Designing a minibinder against a DUF2294 family protein

The target is a DUF2294 family protein from Paenibacillaceae.

Target sequence: MPMTPGKFKQEVLKHYNDINKKIFNTGVKRQDLEWVGNKLLFISINARLPLLKILDEHDPEVITRVHKVLHDRVKEELKEMLESIFDLRVAAILKDYDVMTEYSGTIVILERDVQEYLKDTPEL

Starting binder sequence: DEEEEEEEELELLEFLLKGMMSGFSEKELEYYIKAAKKSIKNLERLWKEDEAKGGPNAKEYKKIIKIFKLILDILKEVYEEKKAKNQ

This is the structural model for those sequences.
Amino acid sequence: MPMTPGKFKQEVLKHYNDINKKIFNTGVKRQDLEWVGNKLLFISINARLPLLKILDEHDPEVITRVHKVLHDRVKEELKEMLESIFDLRVAAILKDYDVMTEYSGTIVILERDVQEYLKDTPEL
Amino acid sequence: DEEEEEEEELELLEFLLKGMMSGFSEKELEYYIKAAKKSIKNLERLWKEDEAKGGPNAKEYKKIIKIFKLILDILKEVYEEKKAKNQ
Repeated sequence: MPMTPGKFKQEVLKHYNDINKKIFNTGVKRQDLEWVGNKLLFISINARLPLLKILDEHDPEVITRVHKVLHDRVKEELKEMLESIFDLRVAAILKDYDVMTEYSGTIVILERDVQEYLKDTPEL
Repeated sequence: DEEEEEEEELELLEFLLKGMMSGFSEKELEYYIKAAKKSIKNLERLWKEDEAKGGPNAKEYKKIIKIFKLILDILKEVYEEKKAKNQ
């Protein structure tokens, strides 16, 4: 039986939050997942790492380095999760974070439309 | 050279951070010391995992960990100075 859109959203967001807990030591404050065609759109509020608040006005280059390294790791684990657990095929992941508002945006580009995967994916 | 430039950057950062941290309360210093220890432990774990699979970020993890350890050392120094003044 195909996985419903609501069940898919719930299960994906559970794993997304777990990835953020693993990498940042805290989960997201708010999270949402929507999709348009072959694109998954994650929006969440992620608290800033406490030590980056200390660096806020003094060394923005260090903040950029930390975010790049951790965001690379989030992308890697997000791709592995989507492909291994949900049998999706990920073509690319784009991620950005707005330090002032703590909004995180992640776009996952799939090889096929989300609806095509949902028709073929068995219920977990 | 690259090593000398990195050391100069760290000295400037230390100067600026000490000035800012002197304005923190003892409670804020305790919070940031705890946060620094947790972040360093987490970054060291992520570094080892990345290194074990030949990931691309091993050098960057090392640099970040070095900076976070410097921040922790400064926080501890300011904290002990503030405790001594309040005696």

Every structure and binding outcome described here comes from computational prediction, not from measurement.

The first step, Y32H/E60D/I64M/L75I, scores far below the starting design, which remains the running best. Originally, Y32 on binder helix 2 rests against target P50 and I54, while on helix 3, E60 forms a salt bridge with target R65 and I64 fits among target R65, V66 and V69. The variant cannot be placed reliably on the target, perhaps because both patches are disturbed at once.

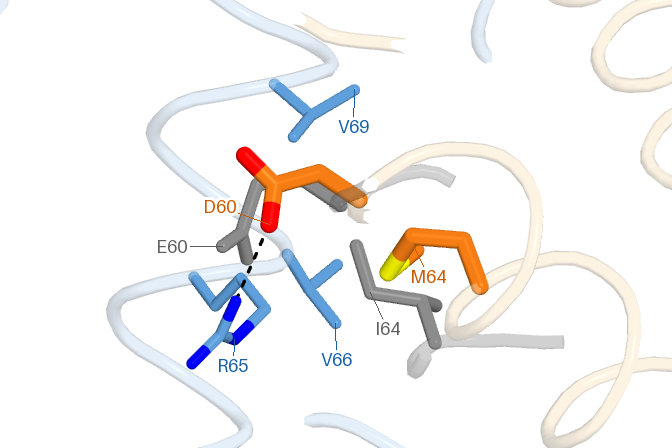
I64M and E60D with target R65, V66 and V69; old side chains are gray, new ones orange and target residues blue. Dashes in these pictures mark polar contacts in a single prediction; the text goes by what most predictions agree on, which may be fewer bonds.

M20F/L46F is predicted to be tolerated, but brings no gain and is not kept. On binder helix 1, F20 meets target I54 and H58 as methionine does. Binder F46 reaches target L70 but gives up a backbone hydrogen bond to target R73, so gains and losses may cancel.

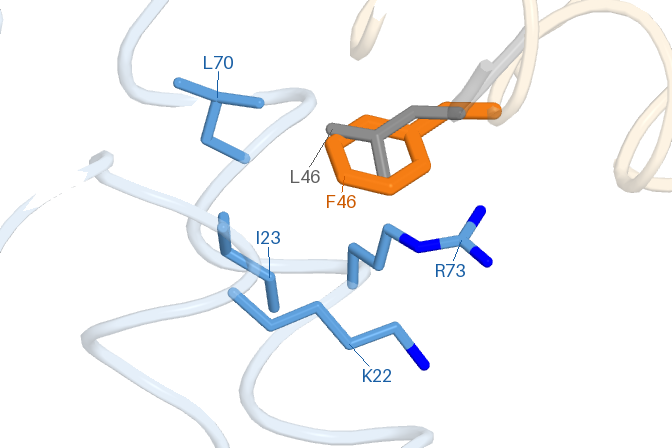
L46F with target K22, I23, L70 and R73.

Predicted affinity is far lower for L13K/Y32L/A36Y/L46G, and no dependable complex emerges. All four original residues touch nonpolar target side chains. Plausible liabilities include a charge beside target L55, a bulky ring crowding target L51, and a glycine that leaves target I23 uncovered.

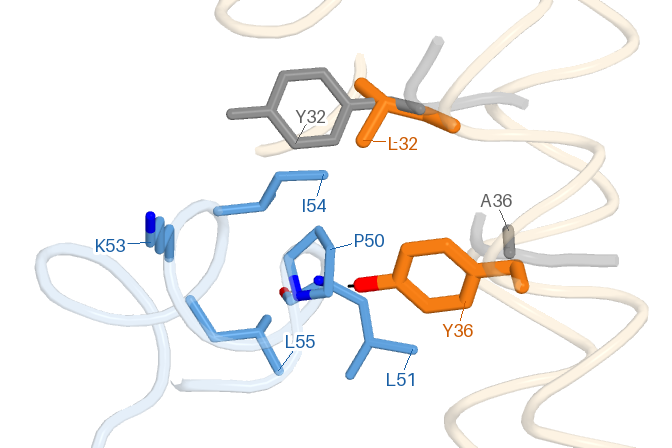
Y32L and A36Y with target P50, L51, I54 and L55.

N42E/F68I is predicted to be severely damaging, leaving the binding mode unresolved. Binder N42 hydrogen-bonds to the backbone of target I23, and binder F68 nestles among target L51, L52 and V66. Glutamate lacks the amide's hydrogen-bond donor and isoleucine lacks the ring's reach, so either could be responsible.

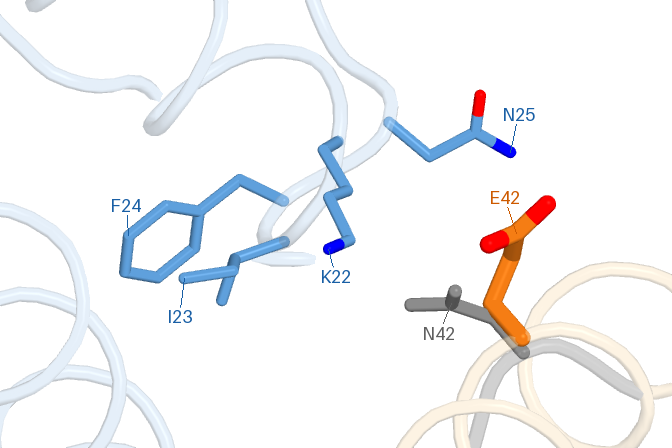
N42E with target K22, I23, F24 and N25.

E8L/A36G/W47Y/I71V scores level with the running best, which stands. Binder positions 8 and 47 make no lasting target contact before or after. Glycine at 36 nearly loses target L51, while valine at 71 keeps target L55 and adds L51 and I54, possibly compensating.

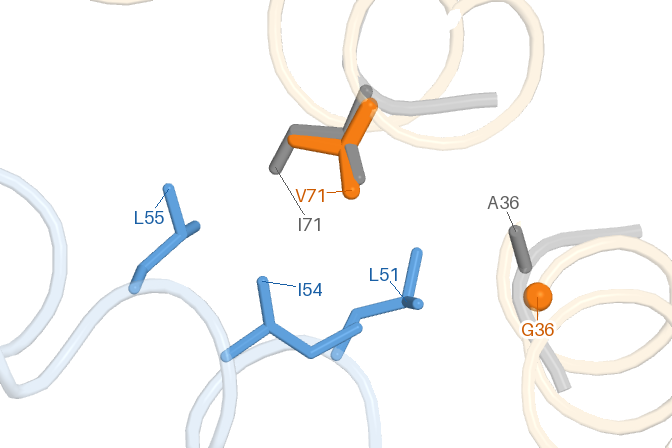
I71V and A36G with target L51, I54 and L55.

With L43F/F68L, predicted affinity is lower. Binder F43 settles against target L70, but L68 only grazes target L51 and loses L52 and V66, and binder L46 lets go of target I23. A ring added on helix 2 apparently cannot replace the one removed from helix 3.

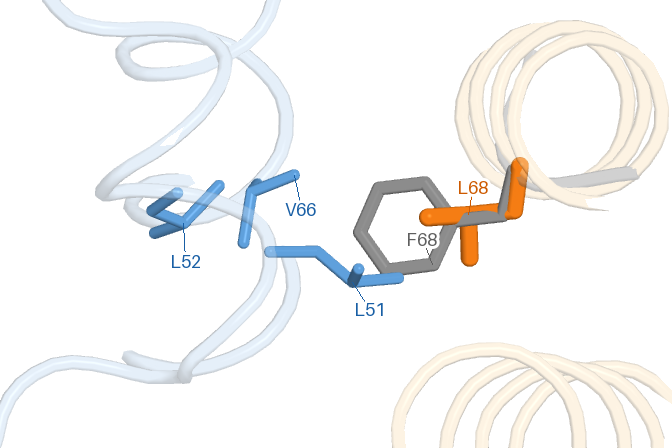
F68L with target L51, L52 and V66.

S39E/R45N/E51K/K63I scores above the starting design and becomes the running best. Where serine has no steady contact, binder E39 lies along target L49, P50 and L51 and hydrogen-bonds to the L51 backbone, a good use of a longer chain ending in an acceptor. R45N and K63I remove positive charges near target K22 and R65 respectively, probably easing repulsion, and I63 now leans on that arginine. Binder position 51 stays out of contact. All four mutations are carried forward, their individual contributions unknown.

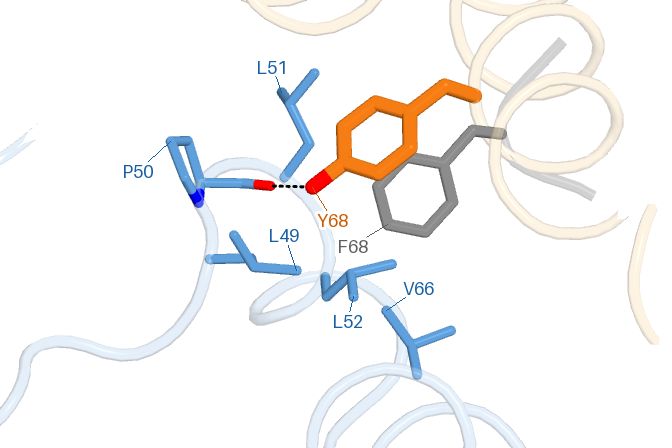
F68Y with target L49, P50, L51, L52 and V66.One step earlier, and still on the starting design, L13V/Y32K/D50S/F68Y scores far below that design, yields no reliable pose and is not kept. Lysine removes the aromatic face lying on target P50 and I54, and tyrosine brings a hydroxyl toward nonpolar target L51, L52 and V66, both likely costs. The steps that follow build on S39E/R45N/E51K/K63I.



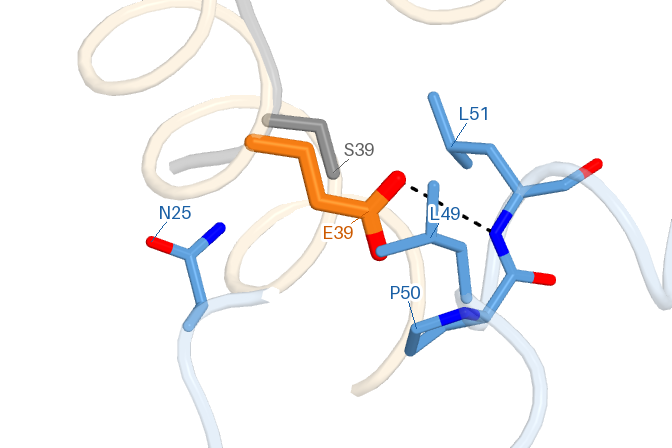
S39E with target N25, L49, P50 and L51.

N45K/K76Q leaves predicted affinity essentially unchanged and is set aside. Neither binder position engages the target steadily in either form, so a positive charge at 45 need not be harmful in itself.

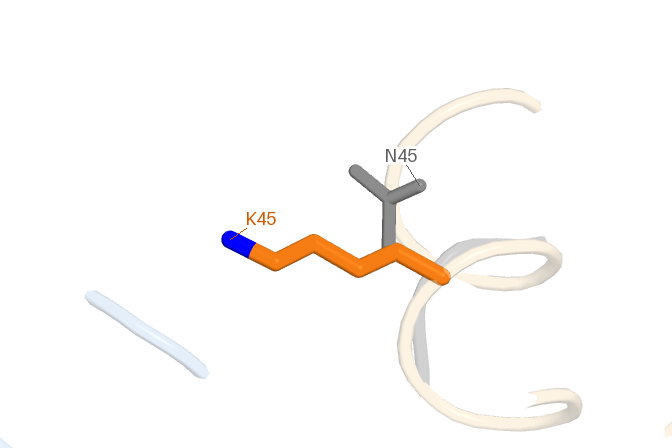
N45K, with no target residue near enough to draw.

I63A/L75I is predicted to be tolerated, and the running best holds. These helix 3 mutations loosen the contacts with target R65 and I54 respectively, suggesting that close packing at either position is dispensable.

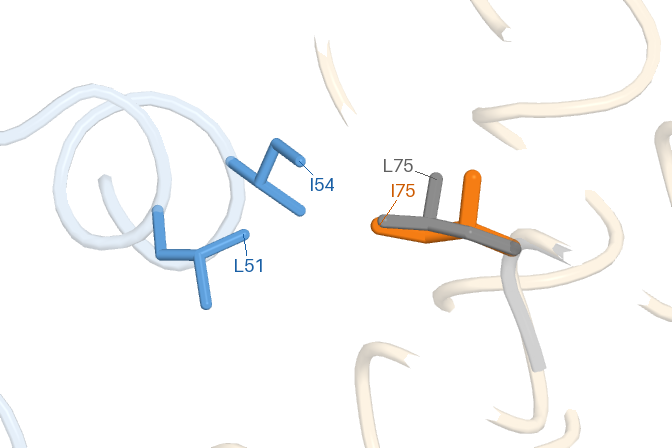
L75I with target L51 and I54.

For L43H/L75F, predicted affinity is much lower, with no trustworthy arrangement of the two chains. Histidine puts a polar ring near target L70, and phenylalanine adds bulk beside target I54. Either might also disturb packing between the binder's own helices.

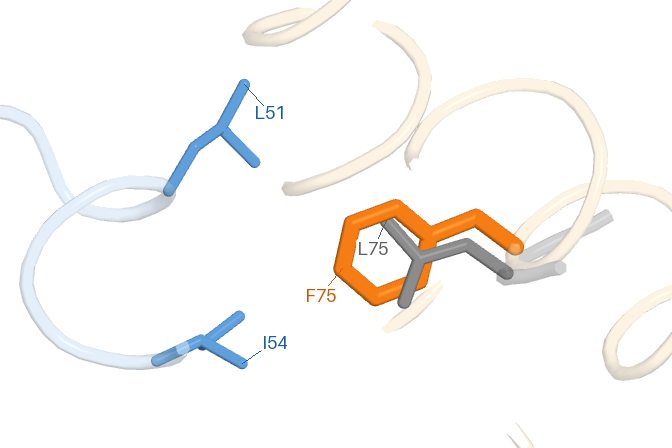
L75F with target L51 and I54.

K38R/E39S/E49D/I71V scores below the running best. Binder S39 loses the hydrogen bond to target L51, and R38 only brushes target N25. The shorter D49 keeps its salt bridge with target R73 but not with K22. Since V71 preserves its contacts, the cost probably lies along helix 2.

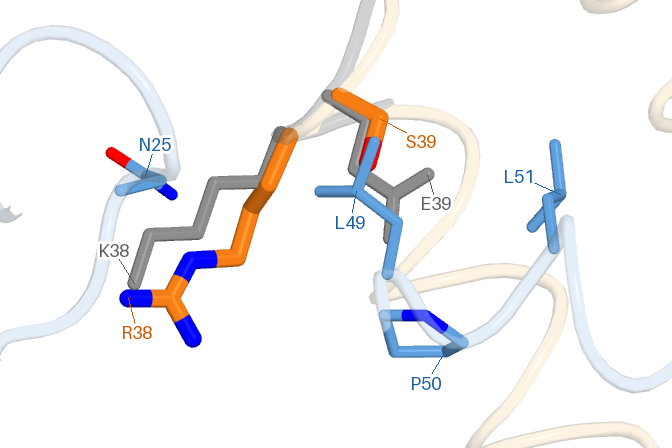
E39S and K38R with target N25, L49, P50 and L51.

N42T/Y61W is predicted to be neutral and is not adopted. Threonine retains the hydrogen bond to target N25 but drops those to the backbone of target K22 and I23. Tryptophan extends its coverage from target V69 to L70, with no net benefit for the pair.

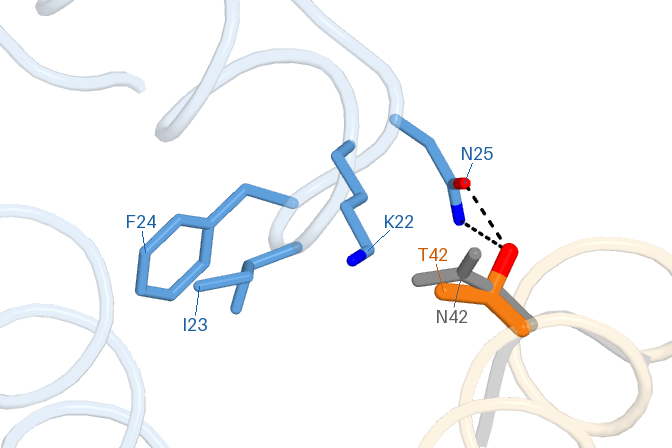
N42T with target K22, I23, F24 and N25.

L13I/K38E/L46G/E60R is predicted to be highly damaging, and the binder's placement becomes uncertain. Arginine at 60 replaces the salt-bridge partner of target R65 with a like charge. Glycine at 46 removes the side chain covering target I23 and may weaken helix 2.

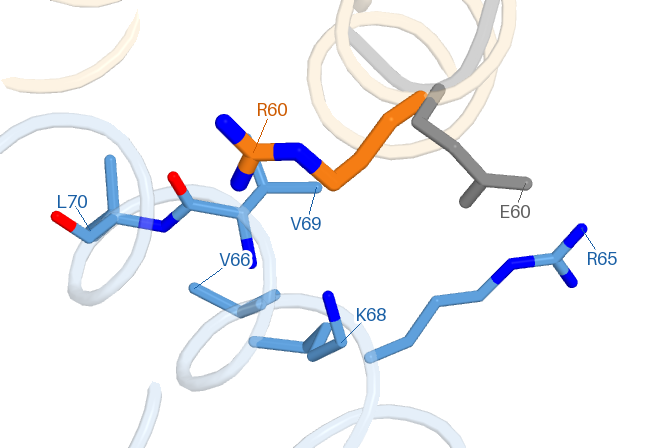
E60R, laid onto the earlier design's pose, with target R65, V66 and V69.

Y32I/D50H/Y61I/I63T scores far below the running best and gives no convincing complex. The binder loses the tyrosine on target P50 and I54 and the one on target V69. Their branched replacements offer less flat surface, which may matter, although no mutation is isolated.

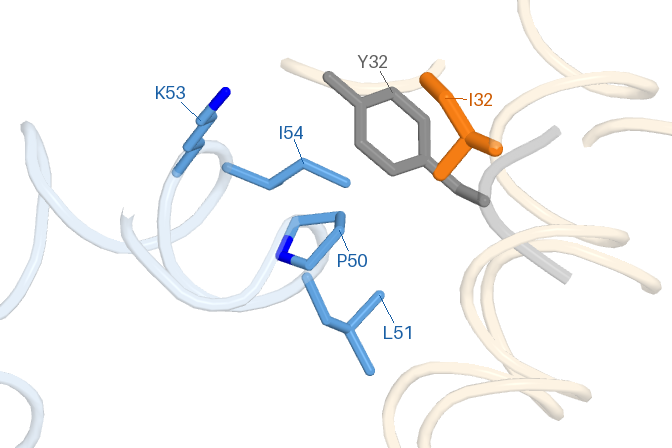
Y32I with target P50, L51, K53 and I54.

Predicted affinity holds steady with M20L/S22N/E39S/N42T, which is not retained. Binder L20 still touches target I54, and position 22 stays clear. S39 again forfeits the hydrogen bond to target L51, while binder T42 and L46 gain packing against target I23 and R73 respectively. E39 thus appears replaceable in some combinations.

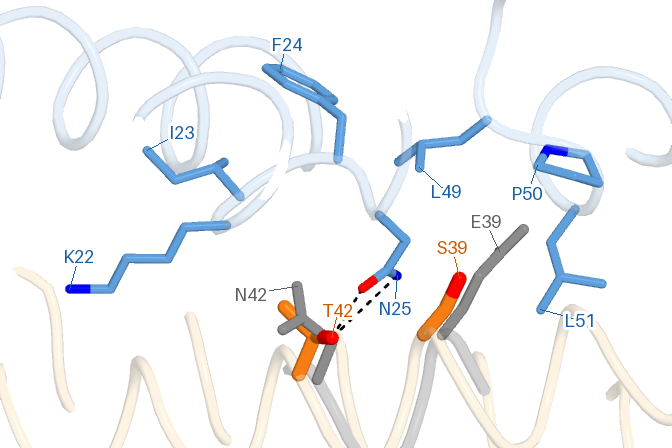
N42T and E39S with target I23, N25, L49 and L51.

L13F/L17V/Y32W/F68D has far lower predicted affinity and no credible bound structure. Aspartate at 68 would bury a charge among target L51, L52 and V66, a likely penalty. The smaller residue by target L55 and the larger ring by target P50 may contribute.

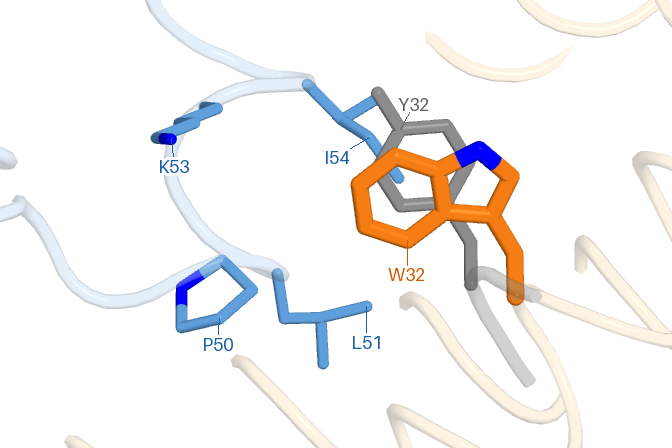
Y32W with target P50, L51, K53 and I54.

M20F/N42T is predicted to be advantageous and gives the new running best. Binder F20 spans target I54 and H58, where methionine in this background reaches only I54. T42 trades hydrogen bonds to the target backbone for packing against target I23, while keeping its bond to target N25. Each mutation also appears in neutral steps, so the benefit seems to depend on context.

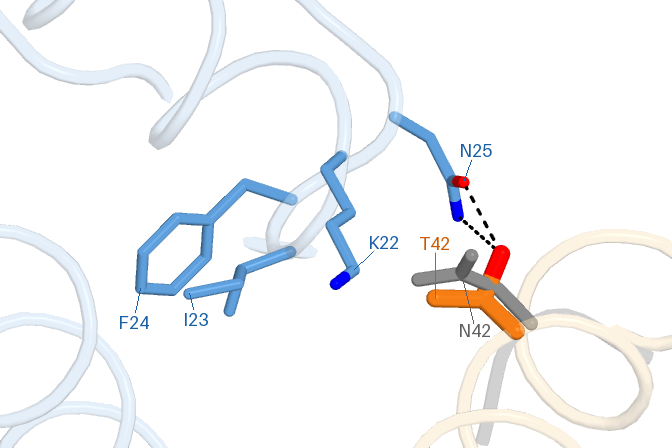
N42T with target K22, I23, F24 and N25.

E6F/N57F scores below the running best. Binder F6 gains contact with target V62, but in the loop, F57 loses asparagine's hydrogen bond to target D72 and its contact with target V69. A nonpolar ring against a carboxylate is probably a poor exchange.

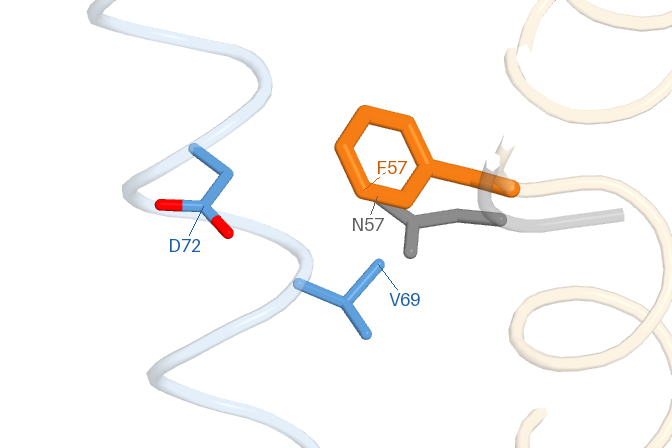
N57F with target V69 and D72.

The best design overall carries M20F/S39E/N42T/R45N/E51K/K63I. It scores above the start, and its interface is predicted with confidence.

Final binder sequence: DEEEEEEEELELLEFLLKGFMSGFSEKELEYYIKAAKKEIKTLENLWKEDKAKGGPNAKEYKIIIKIFKLILDILKEVYEEKKAKNQ

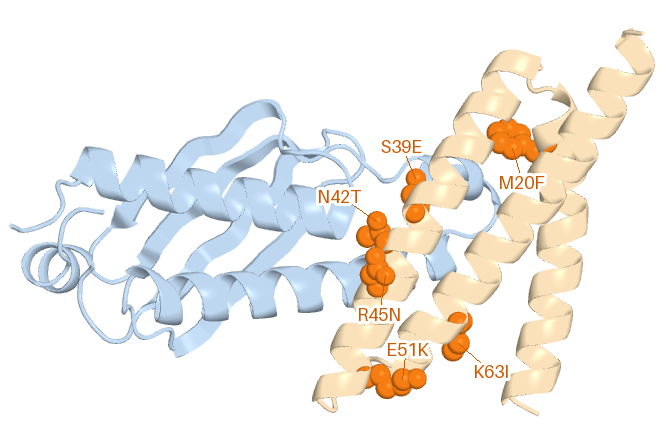
The final complex, with the target pale blue, the binder pale orange and side chains that differ from the start as orange spheres.

The predictions favor a binder that covers target P50, L51, L52, I54 and L55 with nonpolar surface. Binder Y32 and F68 appear central, since every variant replacing either scores lower, though always alongside other mutations. Binder L17, F20 and I71 surround them, while Y61, I64 and I67 continue the hydrophobic strip along target V69, V66 and V62, and L46 covers target I23.

At the edges, the predictions favor matched polar groups: binder E39 at the backbone of target L51, T42 at target N25, N57 at target D72, E49 between target K22 and R73, and E60 with an uncharged residue 63 beside target R65. They argue against combinations that shrink F68 or make it polar, replace Y32, put glycine at 46, enlarge residue 43, remove the hydrogen bond at 57, or face target R65 with a positive charge.